# A helical minibinder against an Actinomycetes methyltransferase

The starting design is an 88-residue minibinder that lays its second and third helices against a methyltransferase type 11 domain-containing protein from Actinomycetes. Every structure and outcome here comes from computer prediction, with nothing measured in the lab.

Target sequence: MKMLHVDEDELWRETLVGLSGEVVELGCRDGRTFPTYPAAVTGVHAFEPDPLLRHRARAVAAWTATPVWVRDDPVEALPLDTASIDGAVLHLLLSRCPDPAVVVAELARVVRTSGRLVILEHAGSDDPDALAAVRAGGFSVDTWRTHDPAGLRVVAGAIRAAR

Starting design: SPPLTPAERAAELAKALAQLKELKKQAKALYAKFKKEGDKDLADYAEELIIALQEEIDAIQGGSTLSVQFFRDAVADLKEVVDKLKAV

Co-folded model of the target and the binder:
């Protein structure tokens, strides 16, 4: 029997495998990604604007071996120092933001030069152009693929370029 | 700050429990309102809120070992959901 759907946990592990150190995740939703972070990740600062999803994420974080701090701060103004973050995850957030450029600018501020960004965003004709937004914010996109044909998802890796 | 004594922990959990029960009452009223208005999406969201509130009530009443801060954060998040639904 052929599977029609990819196991989400395995997809997340494959997508996140290159991350290490301190990570920021924007749009953590219900925290399904938290158990899939590789051992090299020393801590995750997770932000989710939807308070019901944020509540669910806190429950997952409580059981996750990787330290995860779920925050209620706005994604447009991260309480993190410039160039203090080794990796970032942009997770189905840009379609929920009135100005995606502001969010990407905050990512570019907090992520160190050569820091890695993992992108999981919608790429339908009516969705924000996440790849364009990330490039405009100073990231070089190096890989991408469409994951869910019915959902038109993009999974991409990017690197914070030198200023 | 110093760790909470068992009595202080019990008092803080009782406070959180009372807040969760009040939020659940409000969430049920919002659910009934959205059902009567025929707004399926808002009614479904209110139902998810009721489930989340009940889970936390059950956890406290069942002797959860999670921190007081976990339950304070839960109250704050779920109150924000209630407040957003009231503003619709």
């Amino acid at each position: 029997m052929k599977m029609l759907h990819v196991d989400e946990d395995e997809l997340w592990r494959e997508t996140l495998v290159g991350l290490s150190g301190e990570v920021v995740e924007l749009g953590c939703r219900d925290g399904r990604t938290f158990p899939t972070y590789p051992a090299a990740v020393t801590g995750v600062h997770a932000f989710e604007p939807d308070p019901l999803l944020r509540h669910r994420a806190r429950a997952v974080a409580a059981w996750t071996a990787t330290p995860v701090w779920v925050r209620d701060d706005p994604v447009e103004a991260l309480p993190l120092d410039t160039a203090s973050i080794d990796g970032a995850v942009l997770h189905l957030l840009l379609s929920r933001c009135p100005d995606p450029a502001v969010v990407v600018a905050e990512l570019a501020r907090v992520v160190r030069t050569s820091g890695r960004l993992v992108i999981l965003e919608h790429a339908g004709s009516d969705d924000p152009d996440a790849l364009a937004a990330v490039r405009a914010g100073g990231f070089s996109v190096d890989t991408w693929r469409t994951h869910d044909p019915a959902g038109l998802r993009v999974v991409a890796g990017a690197i914070r370029a030198a200023r | 700050s110093p760790p909470l004594t068992p009595a202080e922990r019990a008092a803080e959990l009782a406070k959180a429990l009372a807040q969760l029960k009040e939020l659940k009452k409000q969430a049920k009223a919002l659910y009934a309102k959205f059902k009567k208005e025929g707004d399926k999406d808002l009614a479904d969201y209110a139902e998810e809120l009721i489930i989340a509130l009940q889970e936390e009530i059950d956890a406290i009443q069942g002797g959860s070992t999670l921190s007081v801060q976990f339950f304070r954060d839960a109250v704050a998040d779920l109150k924000e959901v209630v407040d957003k639904l009231k503003a619709v």

The site is a target helix running from P51 to W63, plus the loop just before it. From binder helix 2, Y45 hydrogen-bonds to target D50, E48 pairs with target R56, and E56 hydrogen-bonds to target H55. On binder helix 3, the acidic D73, D77 and E80 face target R54 and R58. F70 covers target R58 and A59, L78 meets target H55, and V81 and K84 rest against target P51.

Each trial modifies the parent sequence, meaning the best design so far. Residues are the binder's unless labelled as the target's.

## Trial 1: D73F

D73F is predicted to be harmless, with no clear gain. The aspartate forms a salt bridge with target R58, while phenylalanine keeps only the packing. An aromatic ring can lie along an arginine, which may offset the lost charge pair. The parent sequence is unchanged.

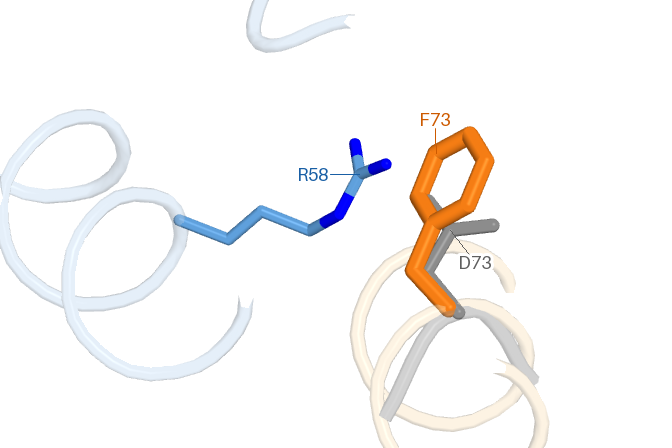
D73F beside target R58, with the old side chain gray, the new one orange and the target residue blue. Dashes in these pictures mark polar contacts in a single prediction; some don't hold up in repeat predictions, and the text doesn't count them.

## Trial 2: L49I, A52W and A74E

Together, L49I, A52W and A74E come out far behind in the prediction. The original residues only graze the target around L52 and H55, and the variant cannot be placed reliably. Tryptophan may be too large for the space around A52, but its effect is not isolated. None is kept.

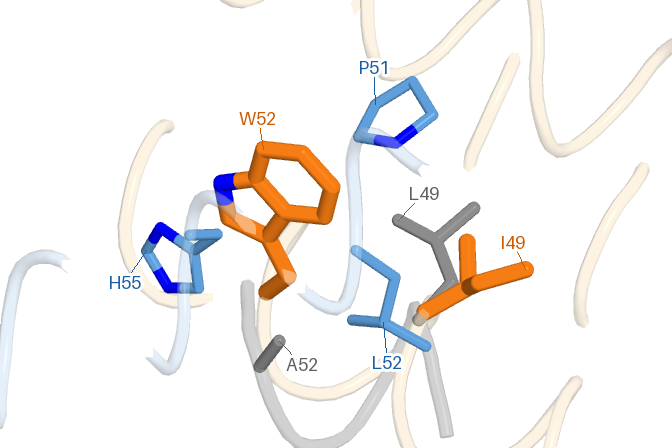
A52W and L49I near target P51, L52 and H55.

## Trial 3: F70V

With F70V, the design is expected to be a weaker binder. The phenylalanine on helix 3 lies across target R58 and A59, and with valine the binding arrangement becomes uncertain. A short, branched side chain probably cannot cover the same surface. F70 stays.

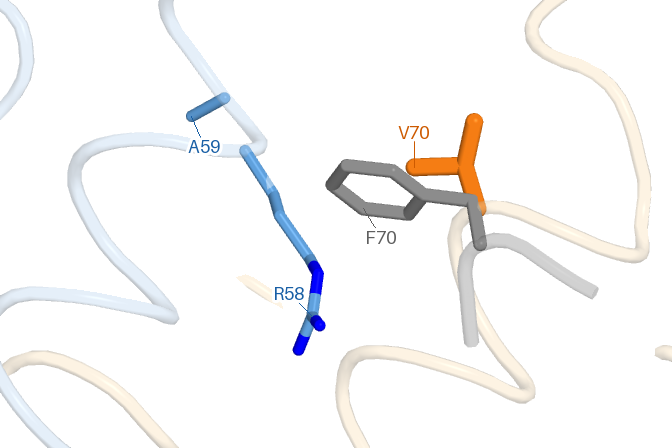
F70V beside target R58 and A59.

## Trial 4: E48W, D77Q and V81I

The combination of E48W, D77Q and V81I is computed to be highly unfavorable. It removes the acids that pair with target R56 (E48) and with target R54 and R58 (D77), and adds bulk against target P51 and L52. No dependable complex emerges. Lost charge pairing is a plausible cause, though the substitutions cannot be judged separately, and all are dropped.

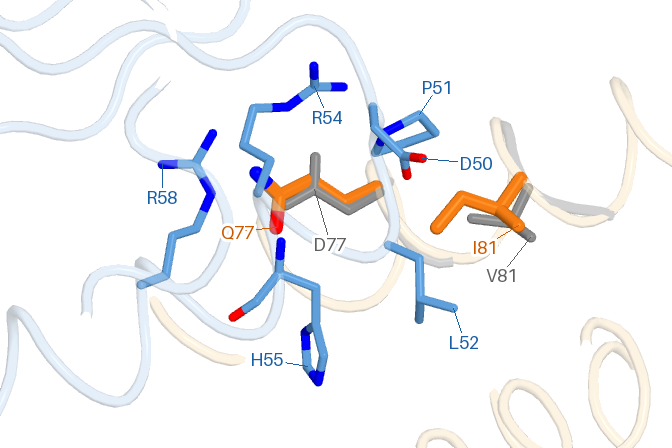
D77Q and V81I laid onto the parent's pose, near target P51, L52, R54, H55 and R58.

## Trial 5: K84Q

K84Q is predicted to be helpful. Near the end of helix 3, lysine and glutamine both rest on target P51, so the contacts do not explain the gain. Glutamine may preserve that packing while removing a positive charge near an arginine-rich surface. K84Q enters the parent sequence.

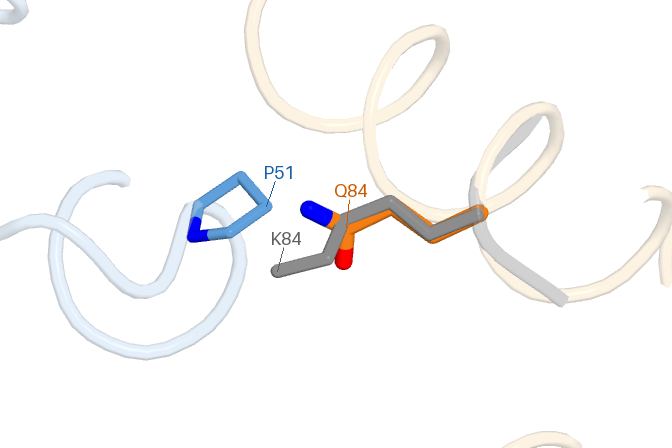
K84Q beside target P51.

## Trial 6: E56D, F70L and L78A

A variant carrying E56D, F70L and L78A is expected to be a much weaker binder. In the parent sequence, E56 and L78 meet target H55, while F70 spans target R58, A59 and A62. The variant has no trustworthy placement, perhaps because each replacement is smaller and falls short of its partners. It is set aside.

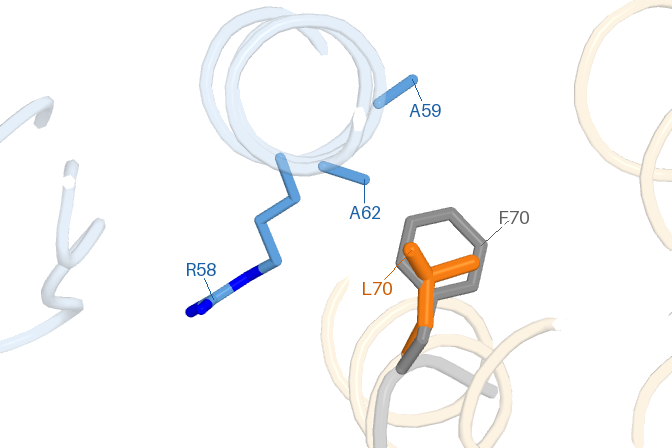
F70L laid onto the parent's pose, with target R58, A59 and A62.

## Trial 7: Q84W

Q84W comes out behind in the prediction. Glutamine sits against target P51, whereas tryptophan finds no lasting contact, and D77 also loses its packing against target R54. Being uncharged is apparently not enough here, and the side chain may also need to fit beside the proline. Q84 is retained.

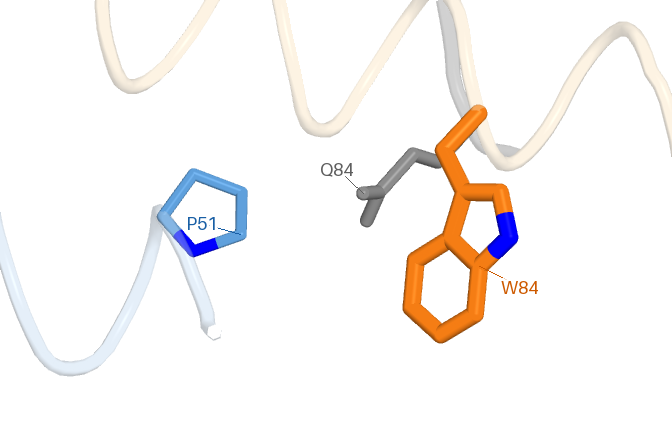
Q84W with target P51.

## Trial 8: Y45T, F70M and E80N

Y45T, F70M and E80N are jointly predicted to be very harmful. They replace the tyrosine that meets target D50 and L52, the ring over target R58, A59 and A62, and the acid paired with target R54. The variant's position on the target is unresolved, possibly because both ends of the interface are disturbed at once. The parent sequence stands.

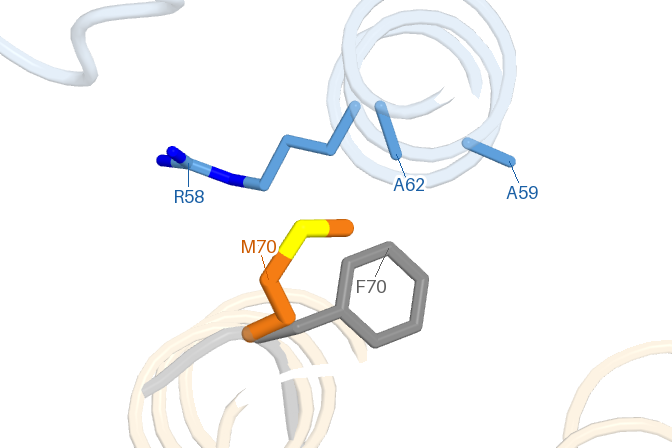
F70M laid onto the parent's pose, near target R58, A59 and A62.

## Trial 9: D77G

On its own, D77G is computed to be strongly unfavorable. The aspartate, midway along helix 3, forms salt bridges with target R54 and R58 and lies against target H55. Without it, no convincing complex is predicted. Glycine removes the charge and can also loosen a helix, so either effect may contribute. D77 stays.

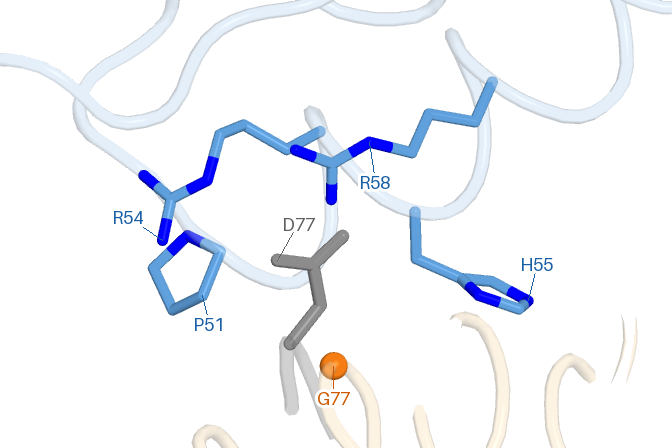
D77G among target P51, R54, H55 and R58.

## Trial 10: V81A

The V81A variant is expected to be a stronger binder. Valine contacts target P51 and L52, while alanine keeps only the proline. The smaller residue may let helix 3 settle more comfortably, and alanine also favors helices more than valine does. V81A joins K84Q in the parent sequence.

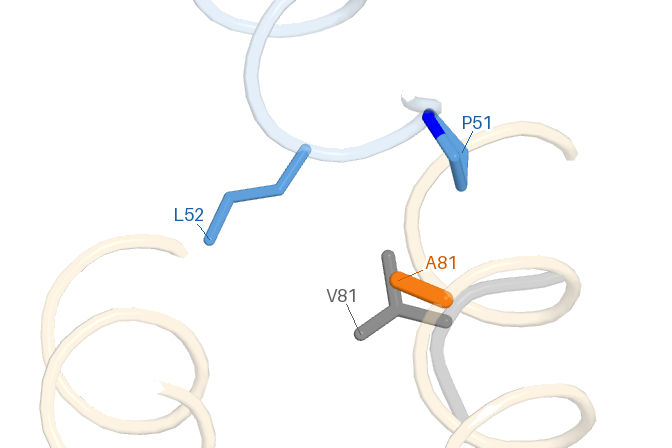
V81A beside target P51 and L52.

## Trial 11: A52T, E56T and F70I

A52T, E56T and F70I come out far behind in the prediction as a group. T52 gains packing against target L52 and H55, but T56 loses the hydrogen bond to that histidine and only brushes it. I70 holds no consistent contact, and D73 lets go of target R58. These losses appear to outweigh the new packing, and nothing is carried forward.

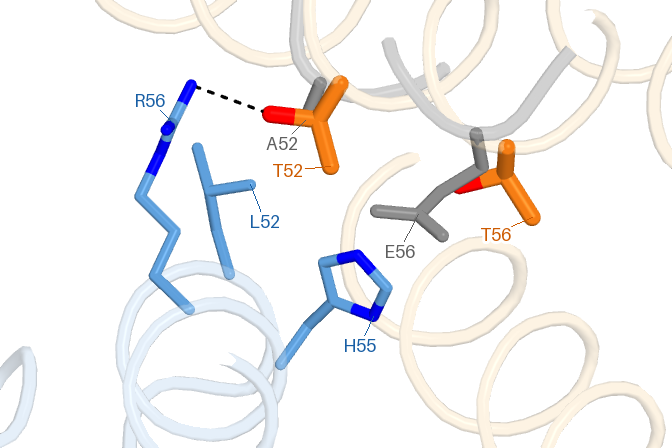
A52T and E56T near target L52, H55 and R56.

## Trial 12: V88Q

V88Q is computed to be about neutral. Neither side chain engages the target steadily from the binder's C-terminal tail, which fits the lack of effect. The parent sequence keeps V88.

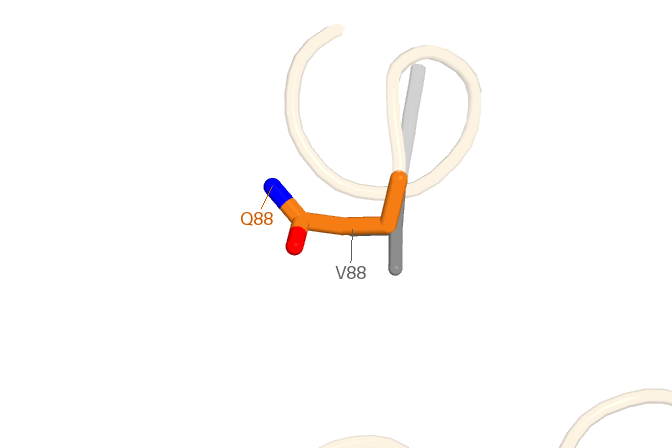
V88Q, with no target residue close enough to be drawn.

## Trial 13: A18P, L49G and D73F

Combining A18P, L49G and D73F is computed to be favorable. Position 18, in helix 1, has no stable target contact before or after, and position 49 still only skims target L52. F73 lies against target R58 without the former salt bridge, and D77 loses its contact with target H55.

These contacts do not explain the gain. D73F alone makes little difference in the starting design, and proline and glycine usually destabilize helices, so no single substitution can be credited. All three enter the parent sequence.

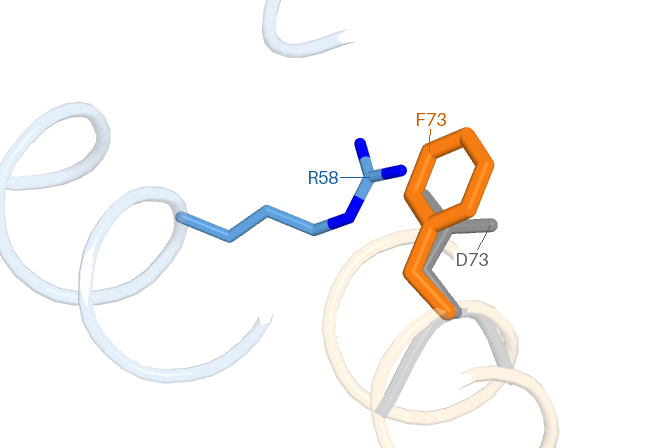
D73F beside target R58.

## Trial 14: G49L, L66K and V82I

With G49L, L66K and V82I, the design comes out roughly level in the prediction. The restored L49 rests on target L52 and F70 gains contact with target H55, while loop residue 66 loses target W63. Position 82 stays out of the interface. Gains and losses may cancel, or each may matter little. The parent sequence is unchanged.

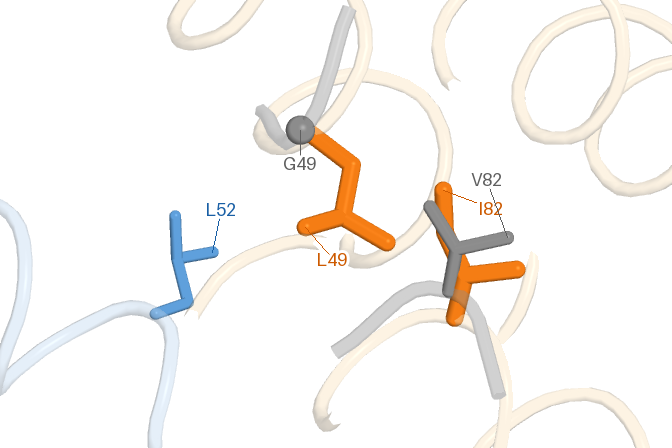
G49L and V82I with target L52.

## Trial 15: I51D, E56Y and E80I

The set I51D, E56Y and E80I is predicted to be severely harmful. I51 only brushes target R56, but E56 hydrogen-bonds to target H55, and E80 pairs with target R54 while touching target P51. The variant cannot be positioned with confidence. Losing the glutamates may be responsible, although the new aspartate could also disturb helix 2. None is adopted.

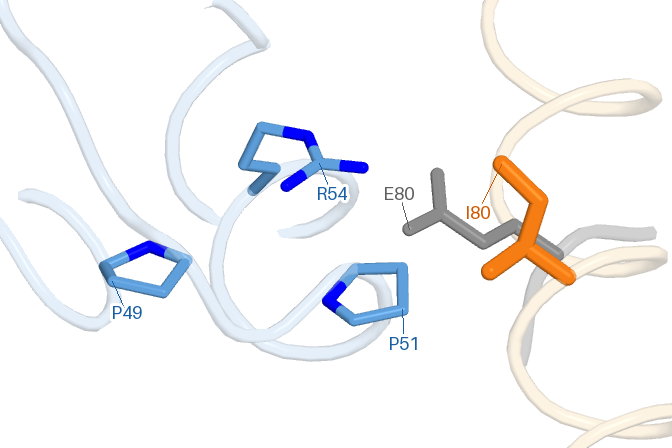
E80I near target P49, P51 and R54.

## Trial 16: L66K

L66K alone is predicted to be harmless, without clear benefit. As in trial 14, the leucine's contact with target W63 disappears and F70 picks up target H55. The loop contact therefore seems dispensable, or compensated by that shift. L66 remains.

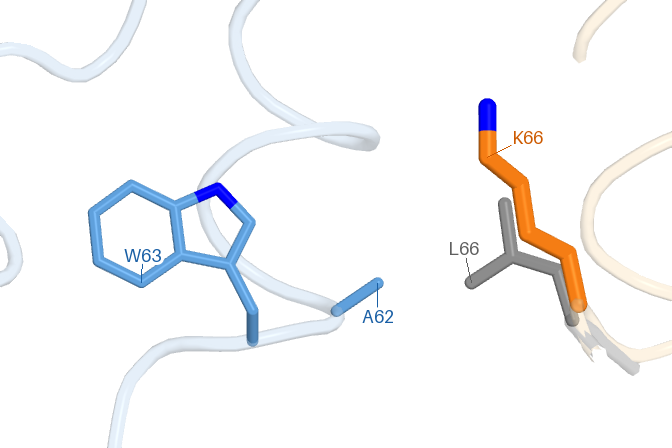
L66K near target A62 and W63.

## The design with A18P, L49G, D73F, V81A and K84Q

The best design overall comes from trial 13. It is expected to be a much stronger binder than the starting design, and its interface is predicted with confidence.

Final design: SPPLTPAERAAELAKALPQLKELKKQAKALYAKFKKEGDKDLADYAEEGIIALQEEIDAIQGGSTLSVQFFRFAVADLKEAVDQLKAV

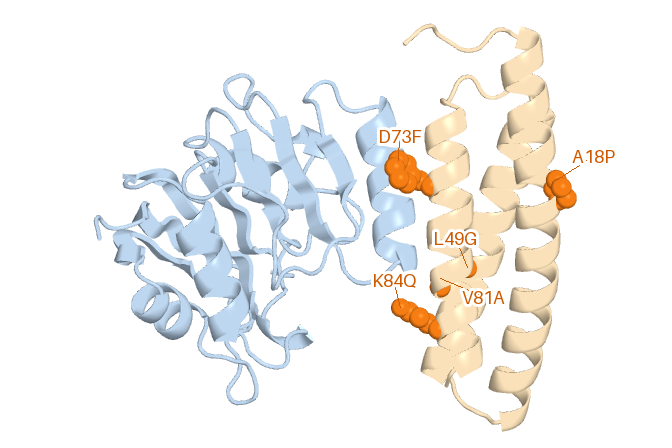
The final complex, with the target pale blue, the binder pale orange and the side chains that differ from the start as orange spheres.

## What this target wants from a binder

The predictions favor acidic side chains facing the target's arginines. D77, between target R54 and R58, has the clearest individual support. In the final design, E80 also pairs with target R54, and E48 and E55 with target R56. E56 and L78 hold target H55, and Y45 meets target D50 and L52. These contacts look worth preserving, although none of these other residues is tested alone.

The predictions also favor phenylalanine at position 70, over target R58 and A59. Valine is unfavorable there, and leucine, methionine and isoleucine appear only in unfavorable combinations. Beside target P51, the preference is for a small alanine at 81 and a neutral, moderately sized glutamine at 84. Position 73 accepts aspartate or phenylalanine, and positions 66 and 88 tolerate the polar replacements tried.

The changes predicted to be worth avoiding are glycine at 77, loss of the ring at 70, tryptophan at 84, and replacing several established contacts at once. P18 and G49 arrive only as part of a favorable group, so they offer no general case for putting helix-breaking residues in this binder.